The starting design is a nanobody (VHH) of 113 residues, set against acylphosphatase from Oligoflexus. All structures and binding outcomes here are computed, not measured.

Target sequence: MGKVAKRYYFKGRVQGVGFRYHTHSIAAAFPVQGFVQNLPDGRVEMHAEGEEEVLAALVEAIQDRFTGYIHSYEVQDVTALQLKGFEIRR

Starting nanobody, numbered sequentially: QVQLQESGGGLVQAGGSLRLSCAASGNTLSGHANGWYRQAPGKEREFVAAIAKNTPPVYADSVKGRFTISRDNAKNTVYLQMNSLKPEDTAVYYCASISNGYWGQGTQVTVSS

Co-folded model of the target and the binder:
């Protein structure tokens, strides 16, 4: 079973608090590709590609770093974009 | 602030085993994602293994079936059991508190043929 791709939408106090910066740093510590960006509606979107168990560990690490900031998030299975690296997007 | 100290490195024959330890001070490891990384001379640091609170441990393909990450919460220590070692496993091994971005100083592992 190969890599999967998922799209996460984080809600809460997630803009203006270094969320994208720290998420990028955490993601760099895992074998994942993708991006993180702010959305106009106040959410933060993360696209992540990797083994499913790796993605689960990544999200847990992000939630731990931002305890008390993330109110909720949605996750969708999506088609892989076969990205290189993990980027902060605008 | 978390301080991480690796130990257990050394010289070992190919096919042998070592257990690395990463002791943390200044904060607990049990609620956080922790990992092991390695860097061989002239190469970039690469992911080896990670352990989190609620998800199964994850491993790089090159070490699956040979290495095991574990954590002893009472001792605030993360371990890497390395079996069936190969010369290509030679590197400085680093532990990390991934969620918080803290890294140890590294411990040398040298695998001779």
């Amino acid at each position: 079973m190969g890599k999967v791709a998922k799209r996460y939408y984080f809600k809460g106090r997630v803009q203006g608090v270094g969320f994208r910066y720290h998420t990028h740093s955490i993601a760099a510590a895992f074998p994942v590709q993708g991006f993180v960006q702010n959305l106009p509606d106040g959410r933060v979107e993360m696209h992540a590609e990797g083994e499913e168990e790796v993605l689960a560990a990544l999200v847990e690490a992000i939630q731990d770093r931002f305890t008390g900031y993330i109110h909720s998030y949605e996750v969708q299975d999506v088609t892989a974009l076969q990205l290189k690296g993990f980027e902060i997007r605008r | 602030q978390v301080q991480l100290q690796e130990s257990g490195g050394g010289l070992v024959q190919a096919g042998g085993s070592l257990r690395l330890s990463c002791a943390a001070s200044g904060n607990t490891l049990s609620g956080h994602a922790n990992g092991w990384y390695r860097q061989a001379p002239g190469k970039e640091r690469e992911f080896v293994a990670a352990i989190a609170k609620n998800t199964p441990p994850v491993y790089a393909d090159s070490v699956k079936g040979r290495f095991t990450i574990s954590r002893d919460n009472a001792k605030n220590t993360v371990y890497l059991q390395m079996n069936s070692l190969k010369p290509e496993d030679t590197a400085v091994y680093y532990c990390a508190s991934i969620s918080n971005g803290y890294w140890g100083q590294g411990t040398q592992v040298t695998v001779s043929s």

The nanobody sits mainly on helices. Its CDR2 lies along target E53 to E60, CDR1 meets target A61 and D64, and CDR3 reaches those two as well as target I26, A29 and F30. Framework Y37 and F47 rest on target A29 and P31. Each round makes replacements in the template, the best nanobody so far.

Does G to Y at position 31, with V to R at 58 and S to P at 99, make a stronger binder or a weaker one?

Result: A far weaker one, by prediction, with no reliable pose. In the template, V58 packs against target E53 and V54, while S99 hydrogen-bonds to target D64 and the A61 backbone. Proline cannot donate such bonds, though any of the three replacements could be responsible.

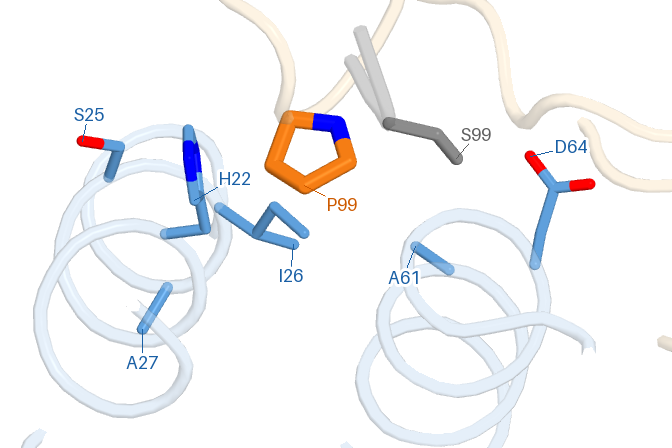
S to P at 99, overlaid on the template's pose near target A61 and D64, with the old side chain gray, the new orange and target residues blue. In every panel, a dashed line is a polar contact in that particular model; the description keeps to bonds found in a majority of the models.

True or false: K to R at position 53, T to V at 55 and V to I at 58 strengthen binding.

Result: False; predicted binding is essentially unchanged. R53 gains a salt bridge to target D64, and I58 reaches target F30. However, V55 loses its hydrogen bonds to target E60 and H32 lets go of target D64, so gains and losses may cancel.

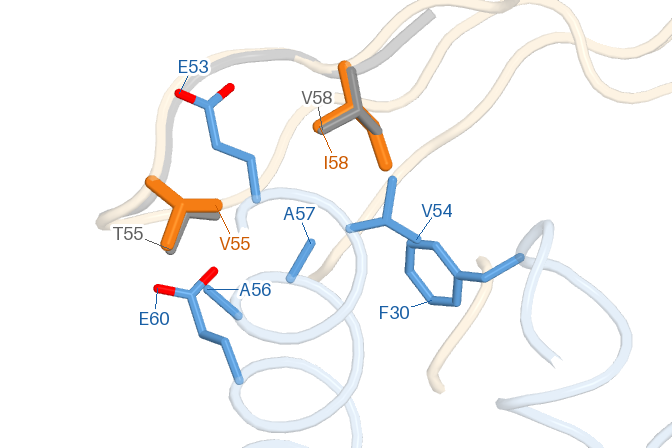
T to V at 55 and V to I at 58, beside target F30, E53, V54 and E60.

Could G to N at position 31, I to R at 98 and S to G at 99 weaken the interaction?

Result: Yes, it is predicted to be much weaker, and no dependable pose emerges. I98 ordinarily covers target I26, A29 and F30, a nonpolar patch that probably suits charged arginine poorly. Glycine also removes the hydroxyl at 99.

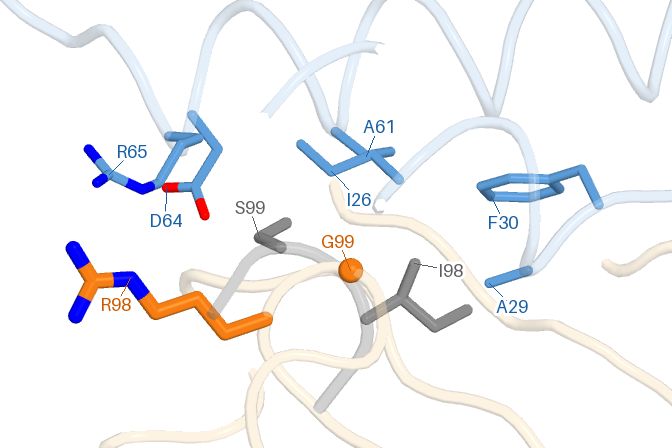
I to R at 98 and S to G at 99, overlaid on the template's pose near target F30 and D64.

Which better describes A to H at position 52: stronger than the template, or weaker?

Result: Far weaker in the model, which cannot place it with confidence. A52 in CDR2 lies against target E60, apparently with too little room for a ring.

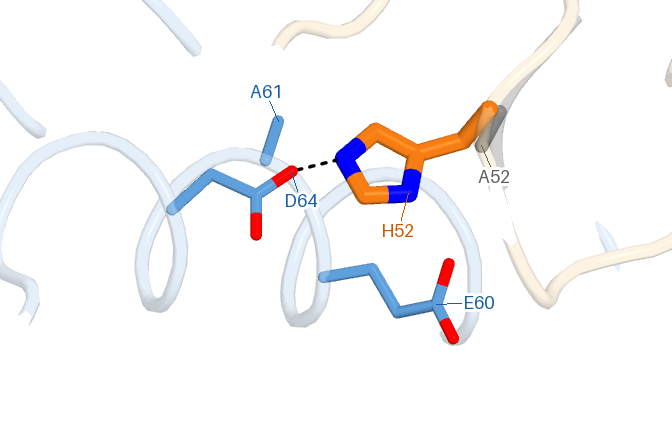
A to H at 52, near target E60, A61 and D64.

True or false: G to R at position 31, N to D at 54 and S to D at 99 improve binding.

Result: False; predicted binding falls sharply and the pose is uncertain. N54 and S99 hydrogen-bond to target E60 and D64 respectively, so aspartates there would plausibly be repelled.

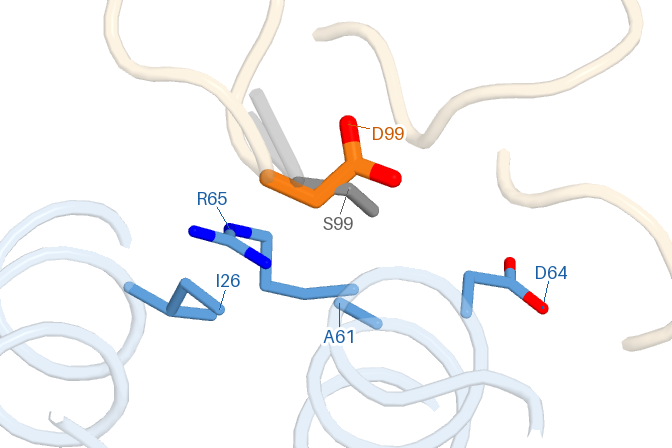
S to D at 99, near target A61, D64 and R65.

Could A to T at position 33 weaken the interaction?

Result: Unlikely; it is expected to stay similar. In CDR1, T33 keeps alanine's packing on target A61 and adds a hydrogen bond to target D64. H32 loses its own hold on that aspartate, which suggests a trade with no net gain.

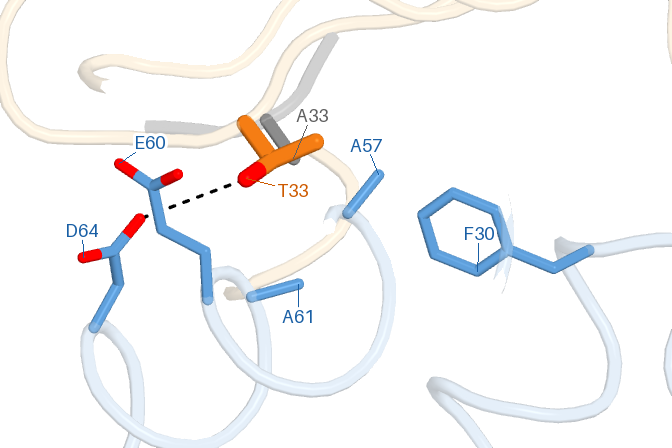
A to T at 33, beside target E60, A61 and D64.

Is the variant with A to P at position 50 a stronger binder or a weaker one?

Result: A much weaker one, as predicted, without a trustworthy pose. A50 only grazes target F30, so contacts explain little. Proline may distort the strand entering CDR2.

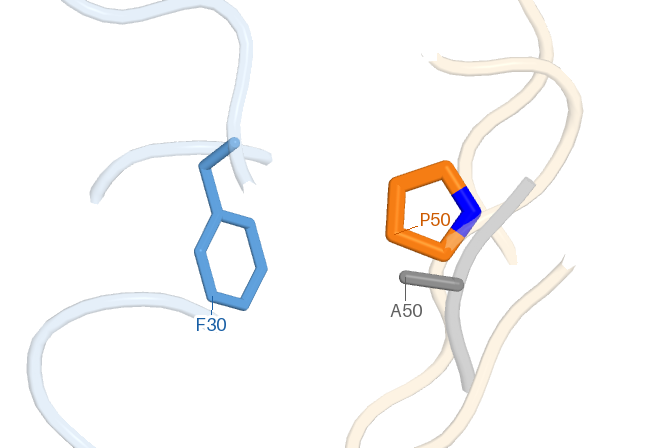
A to P at 50, near target F30.

True or false: A to Y at position 52, S to W at 99 and N to Y at 100 strengthen binding.

Result: False; modelled binding is far weaker, and the placement is unreliable. N100 only brushes target R65, but A52 and S99 sit close against the helix, where large rings probably crowd it.

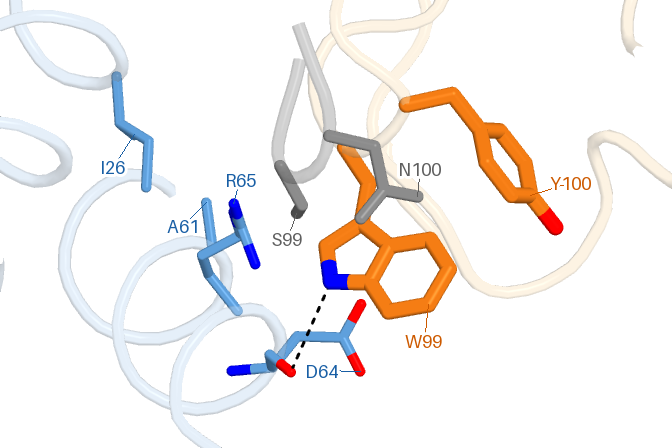
S to W at 99 and N to Y at 100, near target D64 and R65.

Could N to S at position 54, V to T at 58 and S to A at 99 weaken the interaction?

Result: Yes, a large loss is predicted. S54 still hydrogen-bonds to target E60 but no longer packs on it, and T58 keeps valine's contacts. A99 loses the bonds to target A61 and D64, a plausible but unisolated cause.

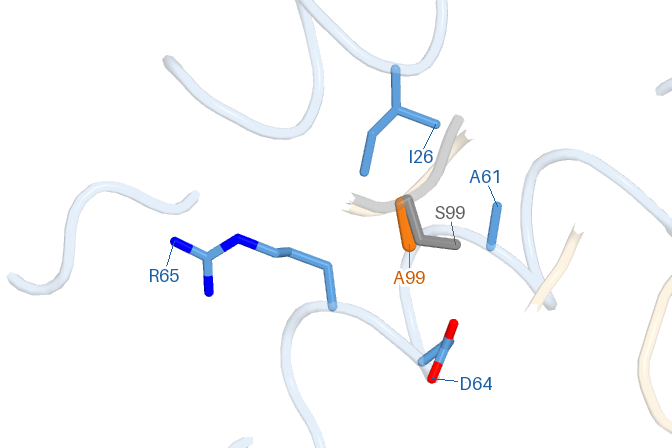
S to A at 99, near target I26, A61 and D64.

Which better describes A to V at position 33: stronger or weaker?

Result: Stronger, by prediction, and it becomes the template. V33 packs on target E60 as well as A61, although I98 slips off target A29. Valine seems to fill the space without disturbing H32, as the similarly shaped but polar threonine does.

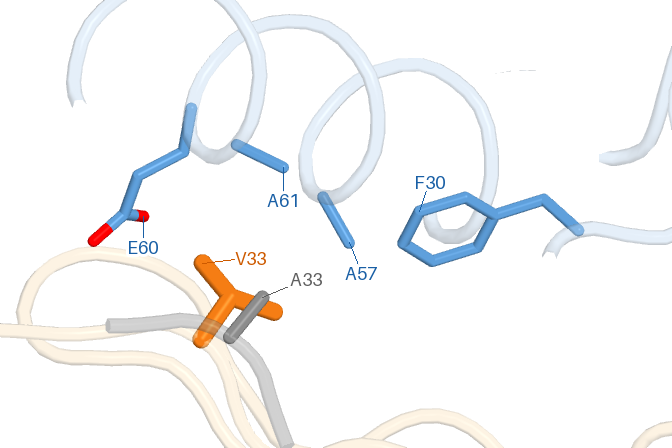
A to V at 33, beside target E60 and A61.

True or false: N to Q at position 54, T to A at 55 and S to N at 99 improve binding.

Result: False; predicted binding gets weaker. Q54 keeps asparagine's contacts, but A55 loses the side-chain hydrogen bond to target E60. N99 holds target D64 while losing the bond to the A61 backbone. Either loss may contribute.

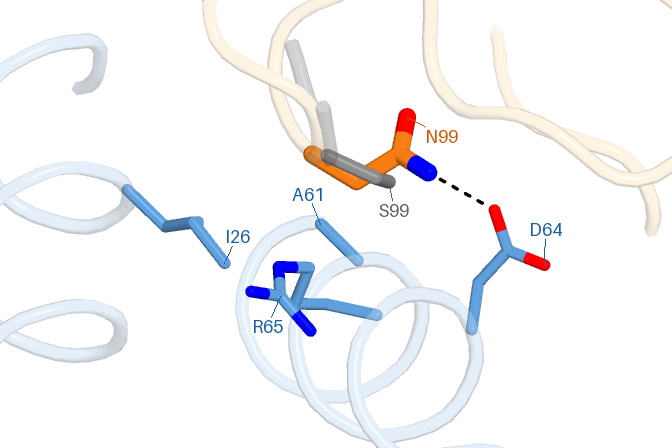
S to N at 99, near target A61 and D64.

Could I to T at position 98 weaken the interaction?

Result: Yes, the model expects it to. T98 still touches target F30, but neighboring S99 loses its bond to the backbone of target A61. A smaller, more polar side chain probably anchors CDR3 less well on this greasy patch.

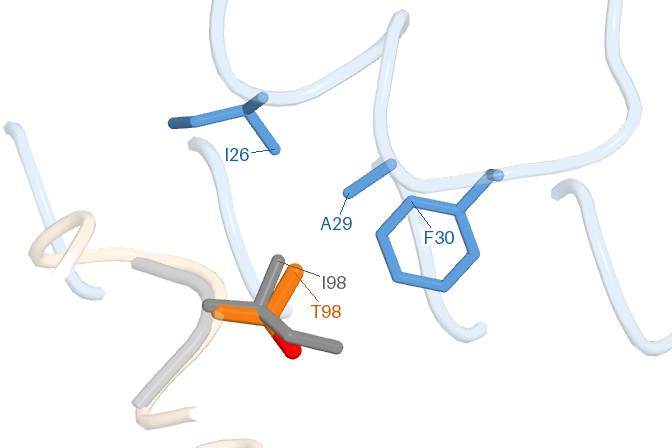
I to T at 98, beside target I26, A29 and F30.

Does K to S at position 53, with N to R at 54 and N to F at 100, give a stronger binder or a weaker one?

Result: A stronger one, as computed, and all three enter the template. S53 adds a side-chain hydrogen bond to target E60, while R54 keeps its E60 contacts and bonds to target Q63. F100 packs on target D64 and R65, where asparagine hardly reaches. Their separate contributions are unknown.

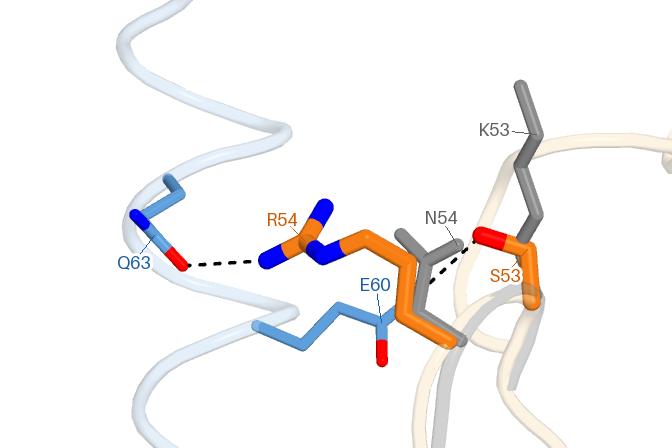
N to R at 54 and K to S at 53, beside target E60 and Q63.

True or false: T to W at position 55, S to A at 99 and F to W at 100 strengthen binding.

Result: False; predicted binding drops steeply. W55 loses the hydrogen bonds to target E60, and A99 those to target A61 and D64. W100 gains one to target D64, which apparently cannot compensate.

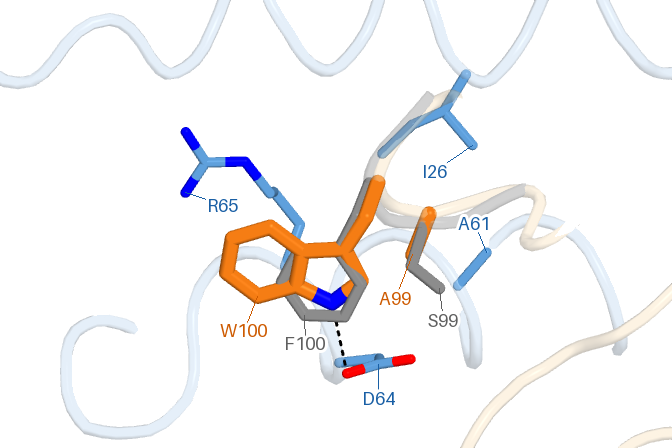
S to A at 99 and F to W at 100, near target D64 and R65.

Could H to T at position 32, A to V at 50 and S to Y at 99 weaken the interaction?

Result: Yes, severely, according to the prediction. T32 loses histidine's hold on target D64, and Y99 keeps D64 but leaves target A61. V50 packs on target F30 as F47 loses it, and R54 trades target Q63 for a salt bridge to D64. The interface seems to shift unfavorably.

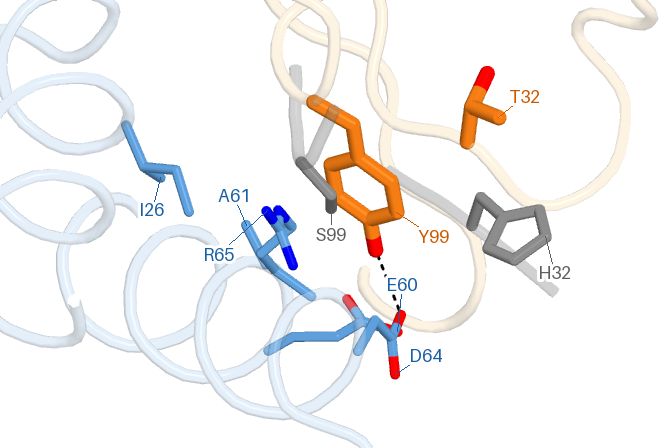
S to Y at 99 and H to T at 32, near target A61 and D64.

Which better describes T to V at position 28, N to A at 34 and S to T at 99: stronger or weaker?

Result: Stronger in the prediction, so all three are kept. T99 retains the hydrogen bond to target D64 and exchanges A61 contacts for packing on R65. I98 regains target A29, while S53 and F100 lose some contact. Positions 28 and 34 have no steady target contact but could shape CDR1, so T99 cannot take sole credit.

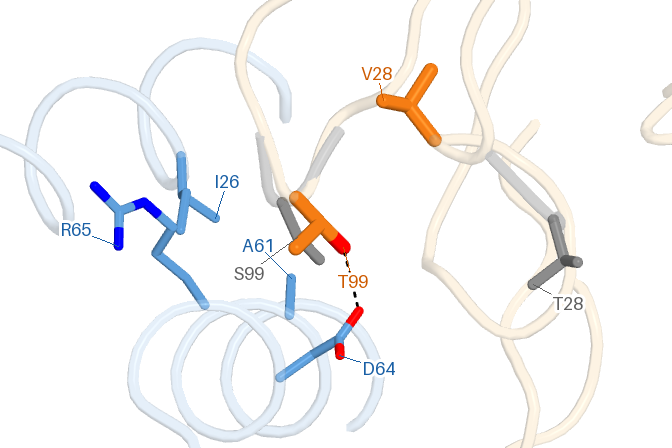
S to T at 99 and T to V at 28, with target A61, D64 and R65.

This last template is the best design overall, with a confidently modelled interface and predicted binding far better than at the start. It carries V28, V33, A34, S53, R54, T99 and F100.

Final nanobody: QVQLQESGGGLVQAGGSLRLSCAASGNVLSGHVAGWYRQAPGKEREFVAAIASRTPPVYADSVKGRFTISRDNAKNTVYLQMNSLKPEDTAVYYCASITFGYWGQGTQVTVSS

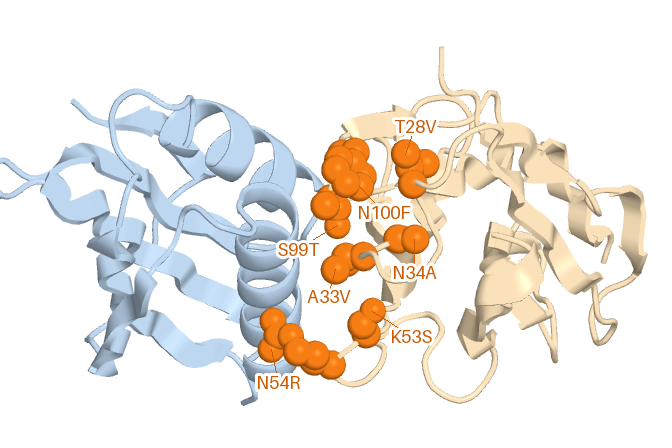
The final complex, with the target pale blue, the nanobody pale orange and changed side chains as orange spheres.

For this target, the predictions favor a nanobody that pairs nonpolar packing with hydrogen bonds to acidic residues. Isoleucine at 98, supported by Y37 and F47, covers target A29, F30 and P31, while valine at 33 fits against target E60 and A61. CDR2 holds target E60 through the backbone of positions 53 to 55 and does best with alanine at 52. Target D64 is held by H32 and a small hydroxyl-bearing residue at 99, serine or threonine, although that position is never tested alone. S53, R54 and F100 are favored as a group.

The predictions argue against proline at 50, rings at 52 and polar residues at 98. Less certainly, they discourage acidic side chains facing target E60 or D64, and either bulk or loss of the hydroxyl at 99.